The target was an RNA-binding protein from Bacteroidota.

Target sequence: MTKRENDSFSIEDLMQNFIKENNLSKGMQKIKVEETWTKMMGPGVANHTTSVKLQNKTLIVQLKSSVLREELSYGKEKIIKLMNEELGSSVISKLMLV

Starting antibody Fv, with VH and VL each numbered sequentially: VH: QVQLQESGPGLVKPSETLSLTCTVSGFSMDDDFIHWVRQAPGKGLEWLGVINDEGNAEYNTPFTSRLTISVDTSKNQFSLKLSSVTAADTAVYYCARDDDEALDHWGQGTLVTVSS VL: EIVLTQSPDFQSVTPKEKVTITCRASQSVDDLLHWYQQKPDQSPKLLIKHVSTLASGIPSRFSGSGSGTDFTLTINSLEAEDAATYYCQQSYGGLETFGQGTKLEIK

All structures and effects on binding were predicted by computation, and none was measured experimentally.

## Trial 1

VH F33N gave a large predicted loss relative to the starting design. In CDR-H1, Phe33 had rested against target Gln55, Thr58, Ile60 and Met96, whereas the Asn33 variant could not be placed reliably on the target. A small polar amide was probably unable to cover this partly hydrophobic strand surface as the ring had.

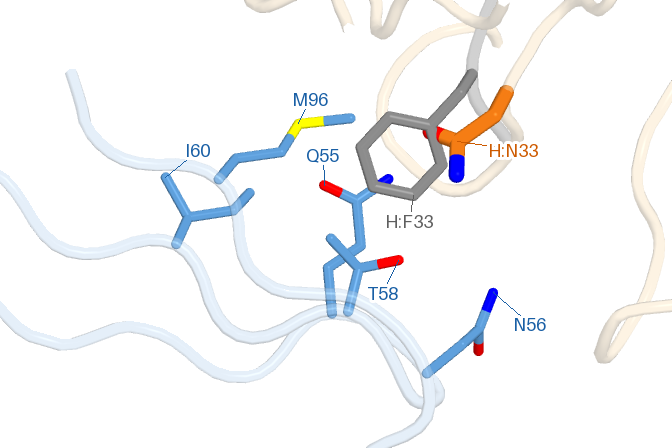
VH F33N, with the old side chain in gray, the new one in orange, and target Gln55, Thr58, Ile60 and Met96 in blue. These views use one predicted model apiece and draw its polar contacts as dashes; some don't hold up in repeat predictions, and the text doesn't count them.

## Trial 2

Together, VH N52I, N56M and A57V in CDR-H2 were predicted to be strongly deleterious. VH Asn52 had hydrogen-bonded to target Gln55, VH Asn56 had lain against target Ile60, and VH Ala57 had grazed target Met96 and Val98. The variant had no dependable binding mode. Isoleucine cannot form a side-chain hydrogen bond, which may have contributed, but the edits were not tested separately.

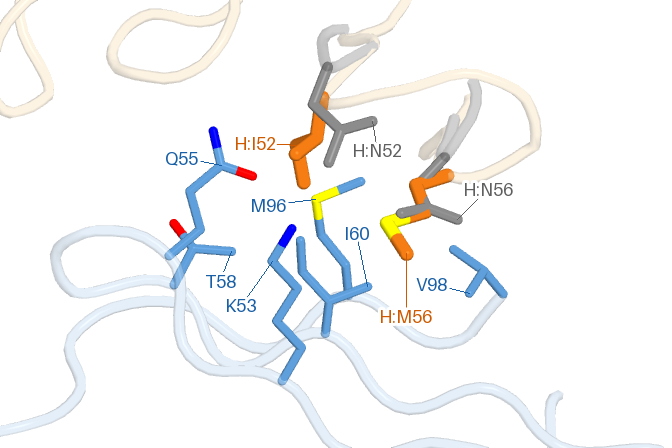
VH N52I and N56M, overlaid on the earlier pose near target Gln55, Ile60 and Met96.

## Trial 3

Combining VH F33Y with VH N52W produced a far poorer predicted binder. No convincing complex emerged to show what replaced the VH Phe33 contacts or the bond from VH Asn52 to target Gln55. Both edits added bulk near that glutamine, so crowding was plausible, although the effect of tyrosine alone remained unknown.

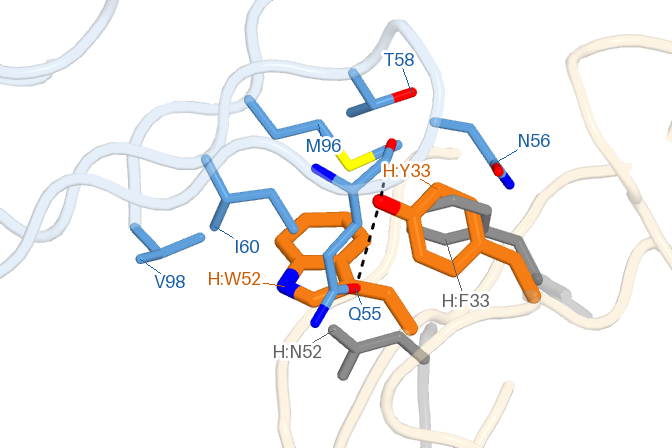
VH F33Y and N52W beside target Gln55, Thr58, Ile60 and Met96.

## Trial 4

VH D31N with VL E96F was expected to reduce affinity sharply. VH Asp31 had made a backbone hydrogen bond to target Asn56, and VL Glu96 in CDR-L3 a salt bridge with target Lys94. The variant's position on the target was uncertain. Because a backbone bond can survive a side-chain change, removing the charge beside the lysine was the likelier cause, though it was not isolated.

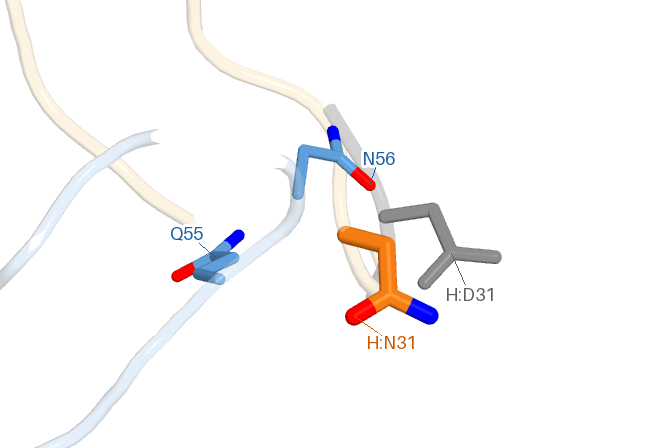
VH D31N near target Gln55 and Asn56.

## Trial 5

A large predicted loss followed VH D31H, F33S and A57M. The original residues had supplied the backbone bond to target Asn56, the aromatic cover over target Ile60 and Met96, and a marginal contact near target Val98, respectively. New contacts could not be assigned with confidence. Loss of the ring may have been sufficient, as in trial 1.

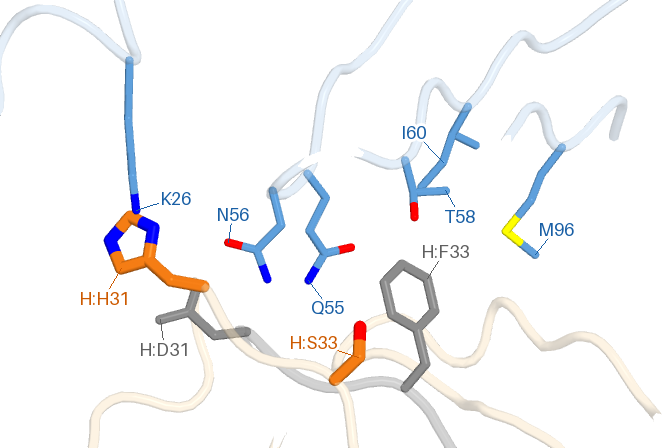
VH F33S and D31H with target Gln55, Asn56, Ile60 and Met96.

## Trial 6

VL S91A was predicted to be beneficial, and this variant became the running best. The CDR-L3 residue made only glancing contact with target Ser93 and Lys94, both before and after the edit. The contacts therefore did not explain why removing the hydroxyl helped.

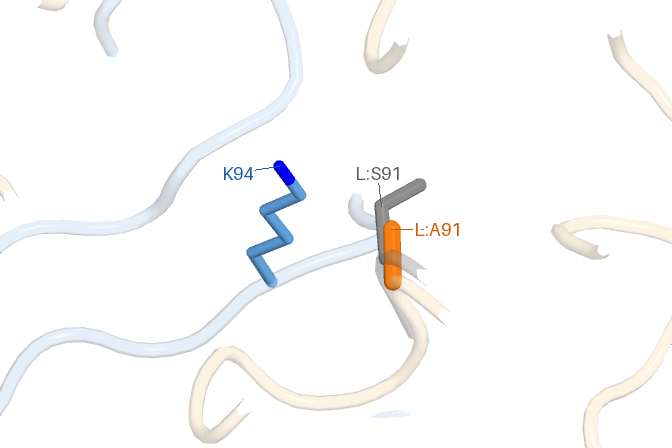
VL S91A beside target Lys94.

## Trial 7

VH F33H made a much poorer predicted binder than the running best. The VH Phe33 contacts with target Gln55, Thr58, Ile60 and Met96 gave way to an ill-defined complex. Histidine retains a flat ring but is smaller and more polar, suggesting that this patch needed hydrophobic area as well as ring shape.

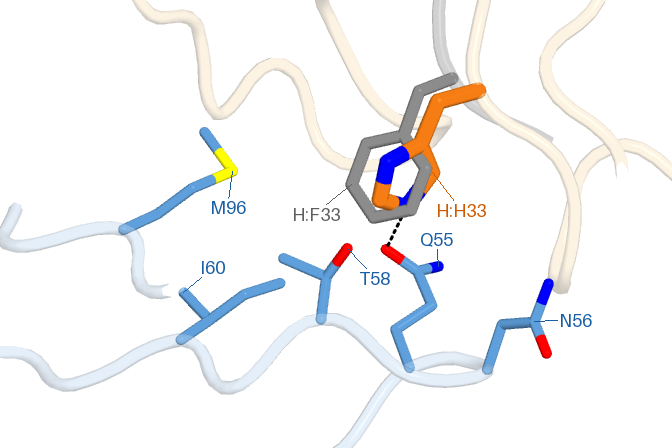
VH F33H facing target Gln55, Thr58, Ile60 and Met96.

## Trial 8

Pairing VH F33D with VL A91P was predicted to be highly deleterious. No reliable binding geometry was obtained. Aspartate put a charge where VH Phe33 had covered target Ile60 and Met96, while proline may have distorted CDR-L3 near target Ser93 and Lys94. Either could have accounted for the result.

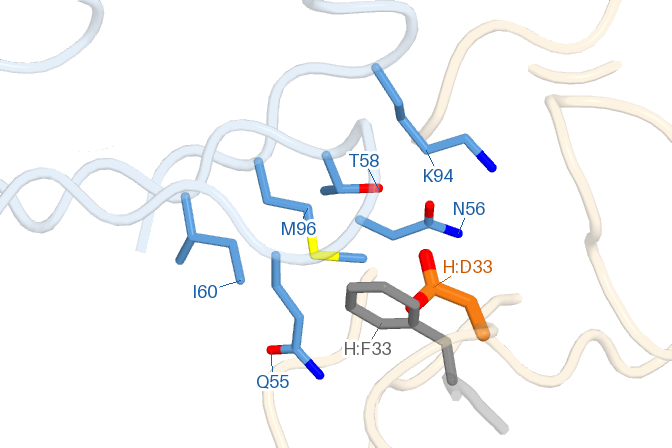
VH F33D near target Thr58, Ile60, Lys94 and Met96.

## Trial 9

VH E101D with VL A91N and Y92S gave a predicted loss. In CDR-H3, the shorter Asp101 kept the hydrogen bond to target Ser93 but no longer reached target Lys57. VL Asn91 made closer contact with target Lys94, whereas VL Ser92 only brushed target Glu77, against which the tyrosine had rested.

VH Asp30 gained a backbone bond to target Gln55, and VL Gly93 lost its backbone bond to target Leu95. The new contacts apparently did not compensate for those removed.

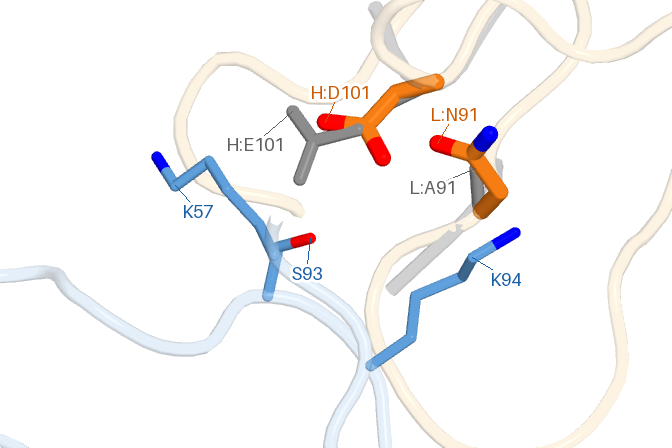
VH E101D and VL A91N with target Lys57, Ser93 and Lys94.

## Trial 10

VH D32T and D98E together were expected to enhance affinity, and both were carried forward with VL S91A. VH residue 32 remained at the fringe of target Gln55, and Glu98 in CDR-H3 preserved the salt bridge with target Lys94. Elsewhere, VH Asp53 gained a hydrogen bond to target Gln55, while VH Asp31 lost its backbone bond to target Asn56. The longer acid may have reached the lysine more comfortably, but neither edit could be credited alone.

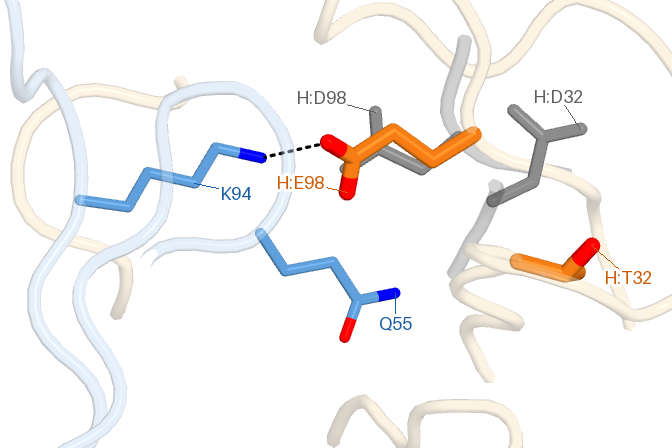
VH D98E and D32T with target Gln55 and Lys94.

## Trial 11

The set of VL L32I, G94L and L95I caused a steep predicted loss. VL Leu32 in CDR-L1 had contacted target Ser93 and VL Leu95 had skimmed target Lys76, but neither isoleucine held a consistent contact. Where glycine had scarcely reached target Lys94, VL Leu94 pressed against both that lysine and target Met96, and VL Ala91 gained a backbone bond to the lysine.

However, VH Phe33 lost contact with target Ile60 and Met96, and VH Val50 also left the methionine. Added bulk in CDR-L3 may have displaced VH from the hydrophobic patch.

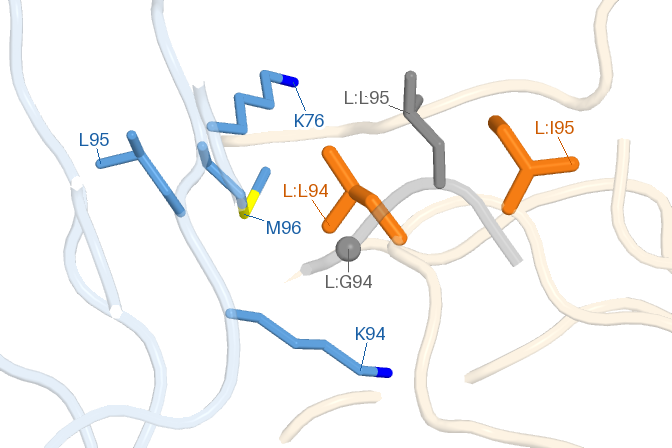
VL G94L and L95I beside target Lys76, Lys94, Leu95 and Met96.

## Trial 12

VH V50F with VL G94E was expected to reduce affinity greatly. In CDR-H2, Phe50 kept the valine's contact with target Met96 and also reached target Lys94. VL Glu94 lay against that lysine and bonded to the backbone of target Leu95. Further contacts appeared, including a hydrogen bond from VL Asp30 to target Ser90.

VH Phe33 nevertheless separated from target Ile60 and Met96, and VH Asp53 lost its bond to target Gln55. As in trial 11, extra contacts seemed a poor exchange for a well-seated ring.

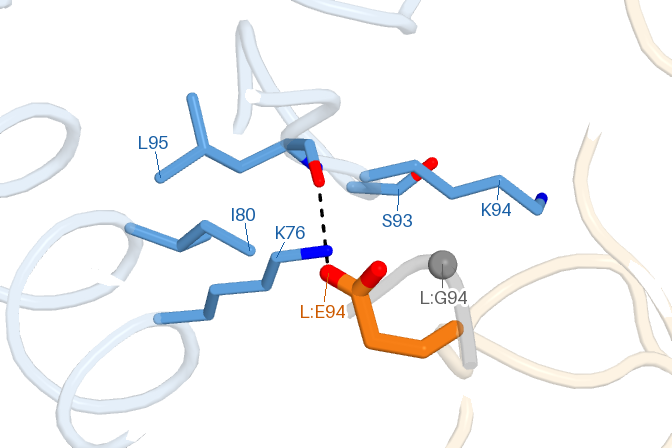
VL G94E near target Ser93, Lys94 and Leu95.

## Trial 13

On its own, VH N52L was predicted to be severely deleterious. The hydrogen bond to target Gln55 was replaced by a nonpolar contact with target Met96, and the binder shifted. VH Asp53 lost its bond to target Gln55, VH Glu54 its salt bridge with target Lys53, and VH Asn56 its contact with target Ile60. The small polar asparagine probably held CDR-H2 in register, consistent with the isoleucine and tryptophan variants in trials 2 and 3.

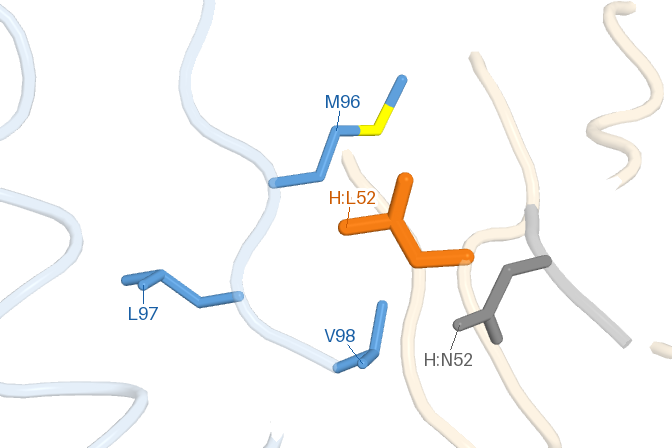
VH N52L, with the old binder overlaid on the new pose near target Met96, Leu97 and Val98.

## Trial 14

VH D31I with VL G93A was predicted to be neutral, and neither edit was retained. The backbone bond from VH residue 31 moved from target Gln55 to Asn56. VL Ala93 preserved the backbone pairing with target Ser93 and Leu95 and added contact with target Glu77. That addition may have been offset by the lost contacts of VH Asp53 with target Gln55 and VL Tyr92 with target Ile80.

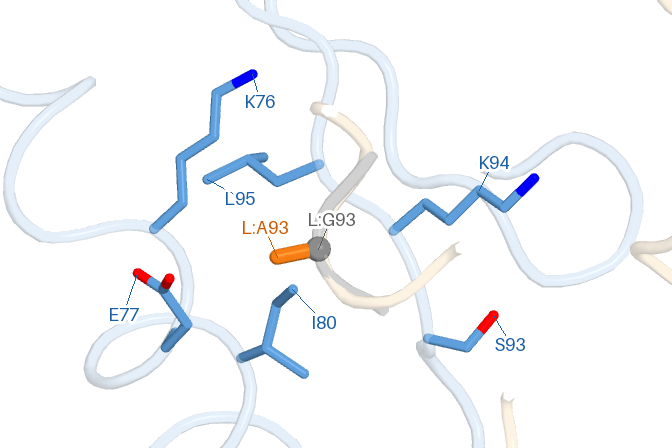
VL G93A beside target Glu77, Ile80, Ser93 and Leu95.

## Trial 15

VH E101H yielded a poorer predicted binder. The glutamate had contacted target Lys57 and hydrogen-bonded to target Ser93, whereas histidine leaned on target Ser93 and Lys94 without that bond. VH Asp31 regained its backbone bond to target Asn56, but VL Tyr92 left target Ile80, and VL Gly93 lost its pairing with target Ser93 and Leu95. An acid probably suited this lysine-flanked site better, and histidine appeared to unsettle CDR-L3.

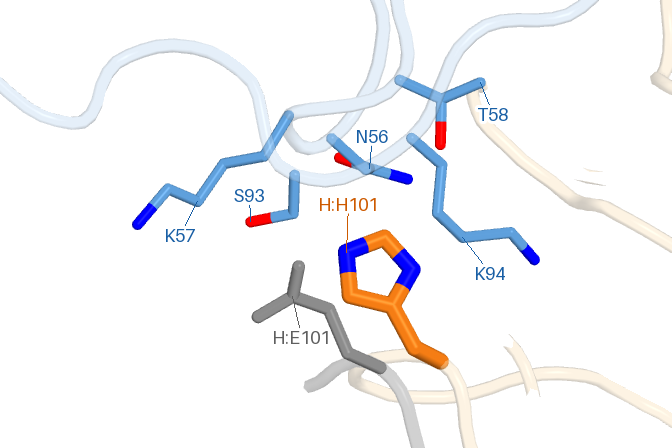
VH E101H among target Lys57, Ser93 and Lys94.

## Trial 16

VH T32Y with VL Y92F and G93T produced a predicted gain, and all were kept. VL Thr93 maintained the backbone pairing with target Ser93 and Leu95 while adding contacts with the target's helical Lys76, Glu77 and Ile80. VL Phe92 retained target Glu77 but not Ile80, and VH Tyr32 stayed peripheral to target Gln55.

VH Asp31 bonded to target Asn56 again, and VH Glu101 exchanged contact with target Lys57 for Lys94. VH Asp53 lost its bond to target Gln55, and VL Leu32 its contact with target Ser93. Threonine filling space beside the helix was a plausible explanation, although no variant isolated it.

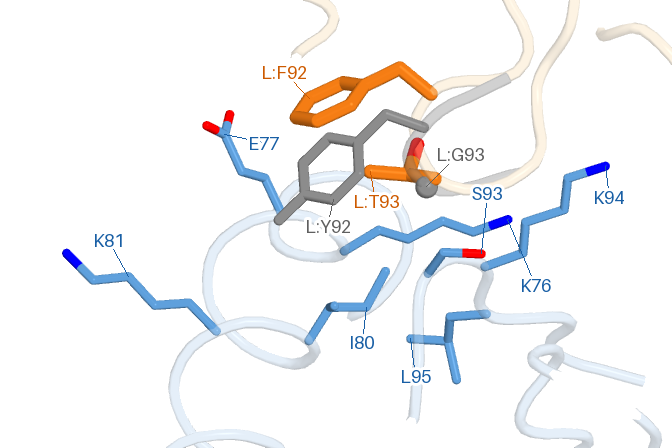
VL G93T and Y92F with target Lys76, Glu77, Ile80, Ser93 and Leu95.

## Overall best design

The trial 16 variant ranked highest and was a far better predicted binder than the starting design, with a confidently modelled interface. Its net edits were VH D32Y and D98E and VL S91A, Y92F and G93T.

Final sequence: VH: QVQLQESGPGLVKPSETLSLTCTVSGFSMDDYFIHWVRQAPGKGLEWLGVINDEGNAEYNTPFTSRLTISVDTSKNQFSLKLSSVTAADTAVYYCAREDDEALDHWGQGTLVTVSS VL: EIVLTQSPDFQSVTPKEKVTITCRASQSVDDLLHWYQQKPDQSPKLLIKHVSTLASGIPSRFSGSGSGTDFTLTINSLEAEDAATYYCQQAFTGLETFGQGTKLEIK

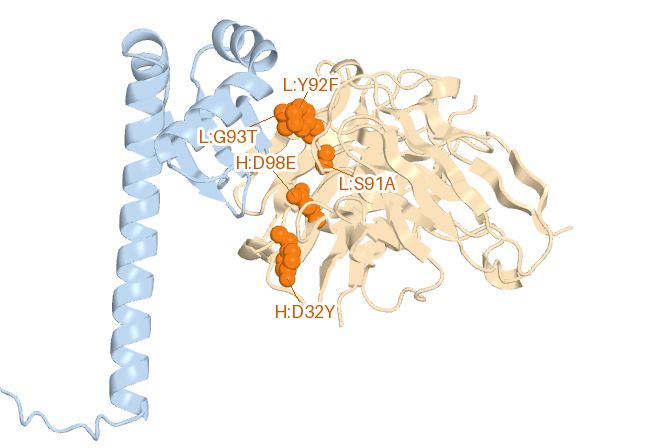
The final complex, with the target in pale blue, the binder in pale orange, and side chains that differ from the start as orange spheres.

The predictions favored a hydrophobic center, with phenylalanine at VH 33 covering target Ile60 and Met96 and the compact VH Val50 also meeting the methionine. Beside it, they favored a small hydrogen-bonding amide at VH 52 for target Gln55. Acidic side chains matched the surrounding target lysines: VH Glu54 with Lys53, VH Glu58 with Lys76, and VH Glu98 and VL Glu96 with Lys94. Glutamate was also preferred at VH 101, where it bonded to target Ser93.

In CDR-L3, the favored combination was alanine at 91, an aromatic ring at 92 against target Glu77, and a compact residue such as threonine at 93, which reached the helix while keeping the backbone paired with target Ser93 and Leu95. The predictions argued against smaller polar residues at VH 33 and hydrophobic ones at VH 52. On the less direct evidence of combined edits, they also argued against removing the charge at VL 96 or replacing VL Gly94 with a large side chain, even when that created new contacts.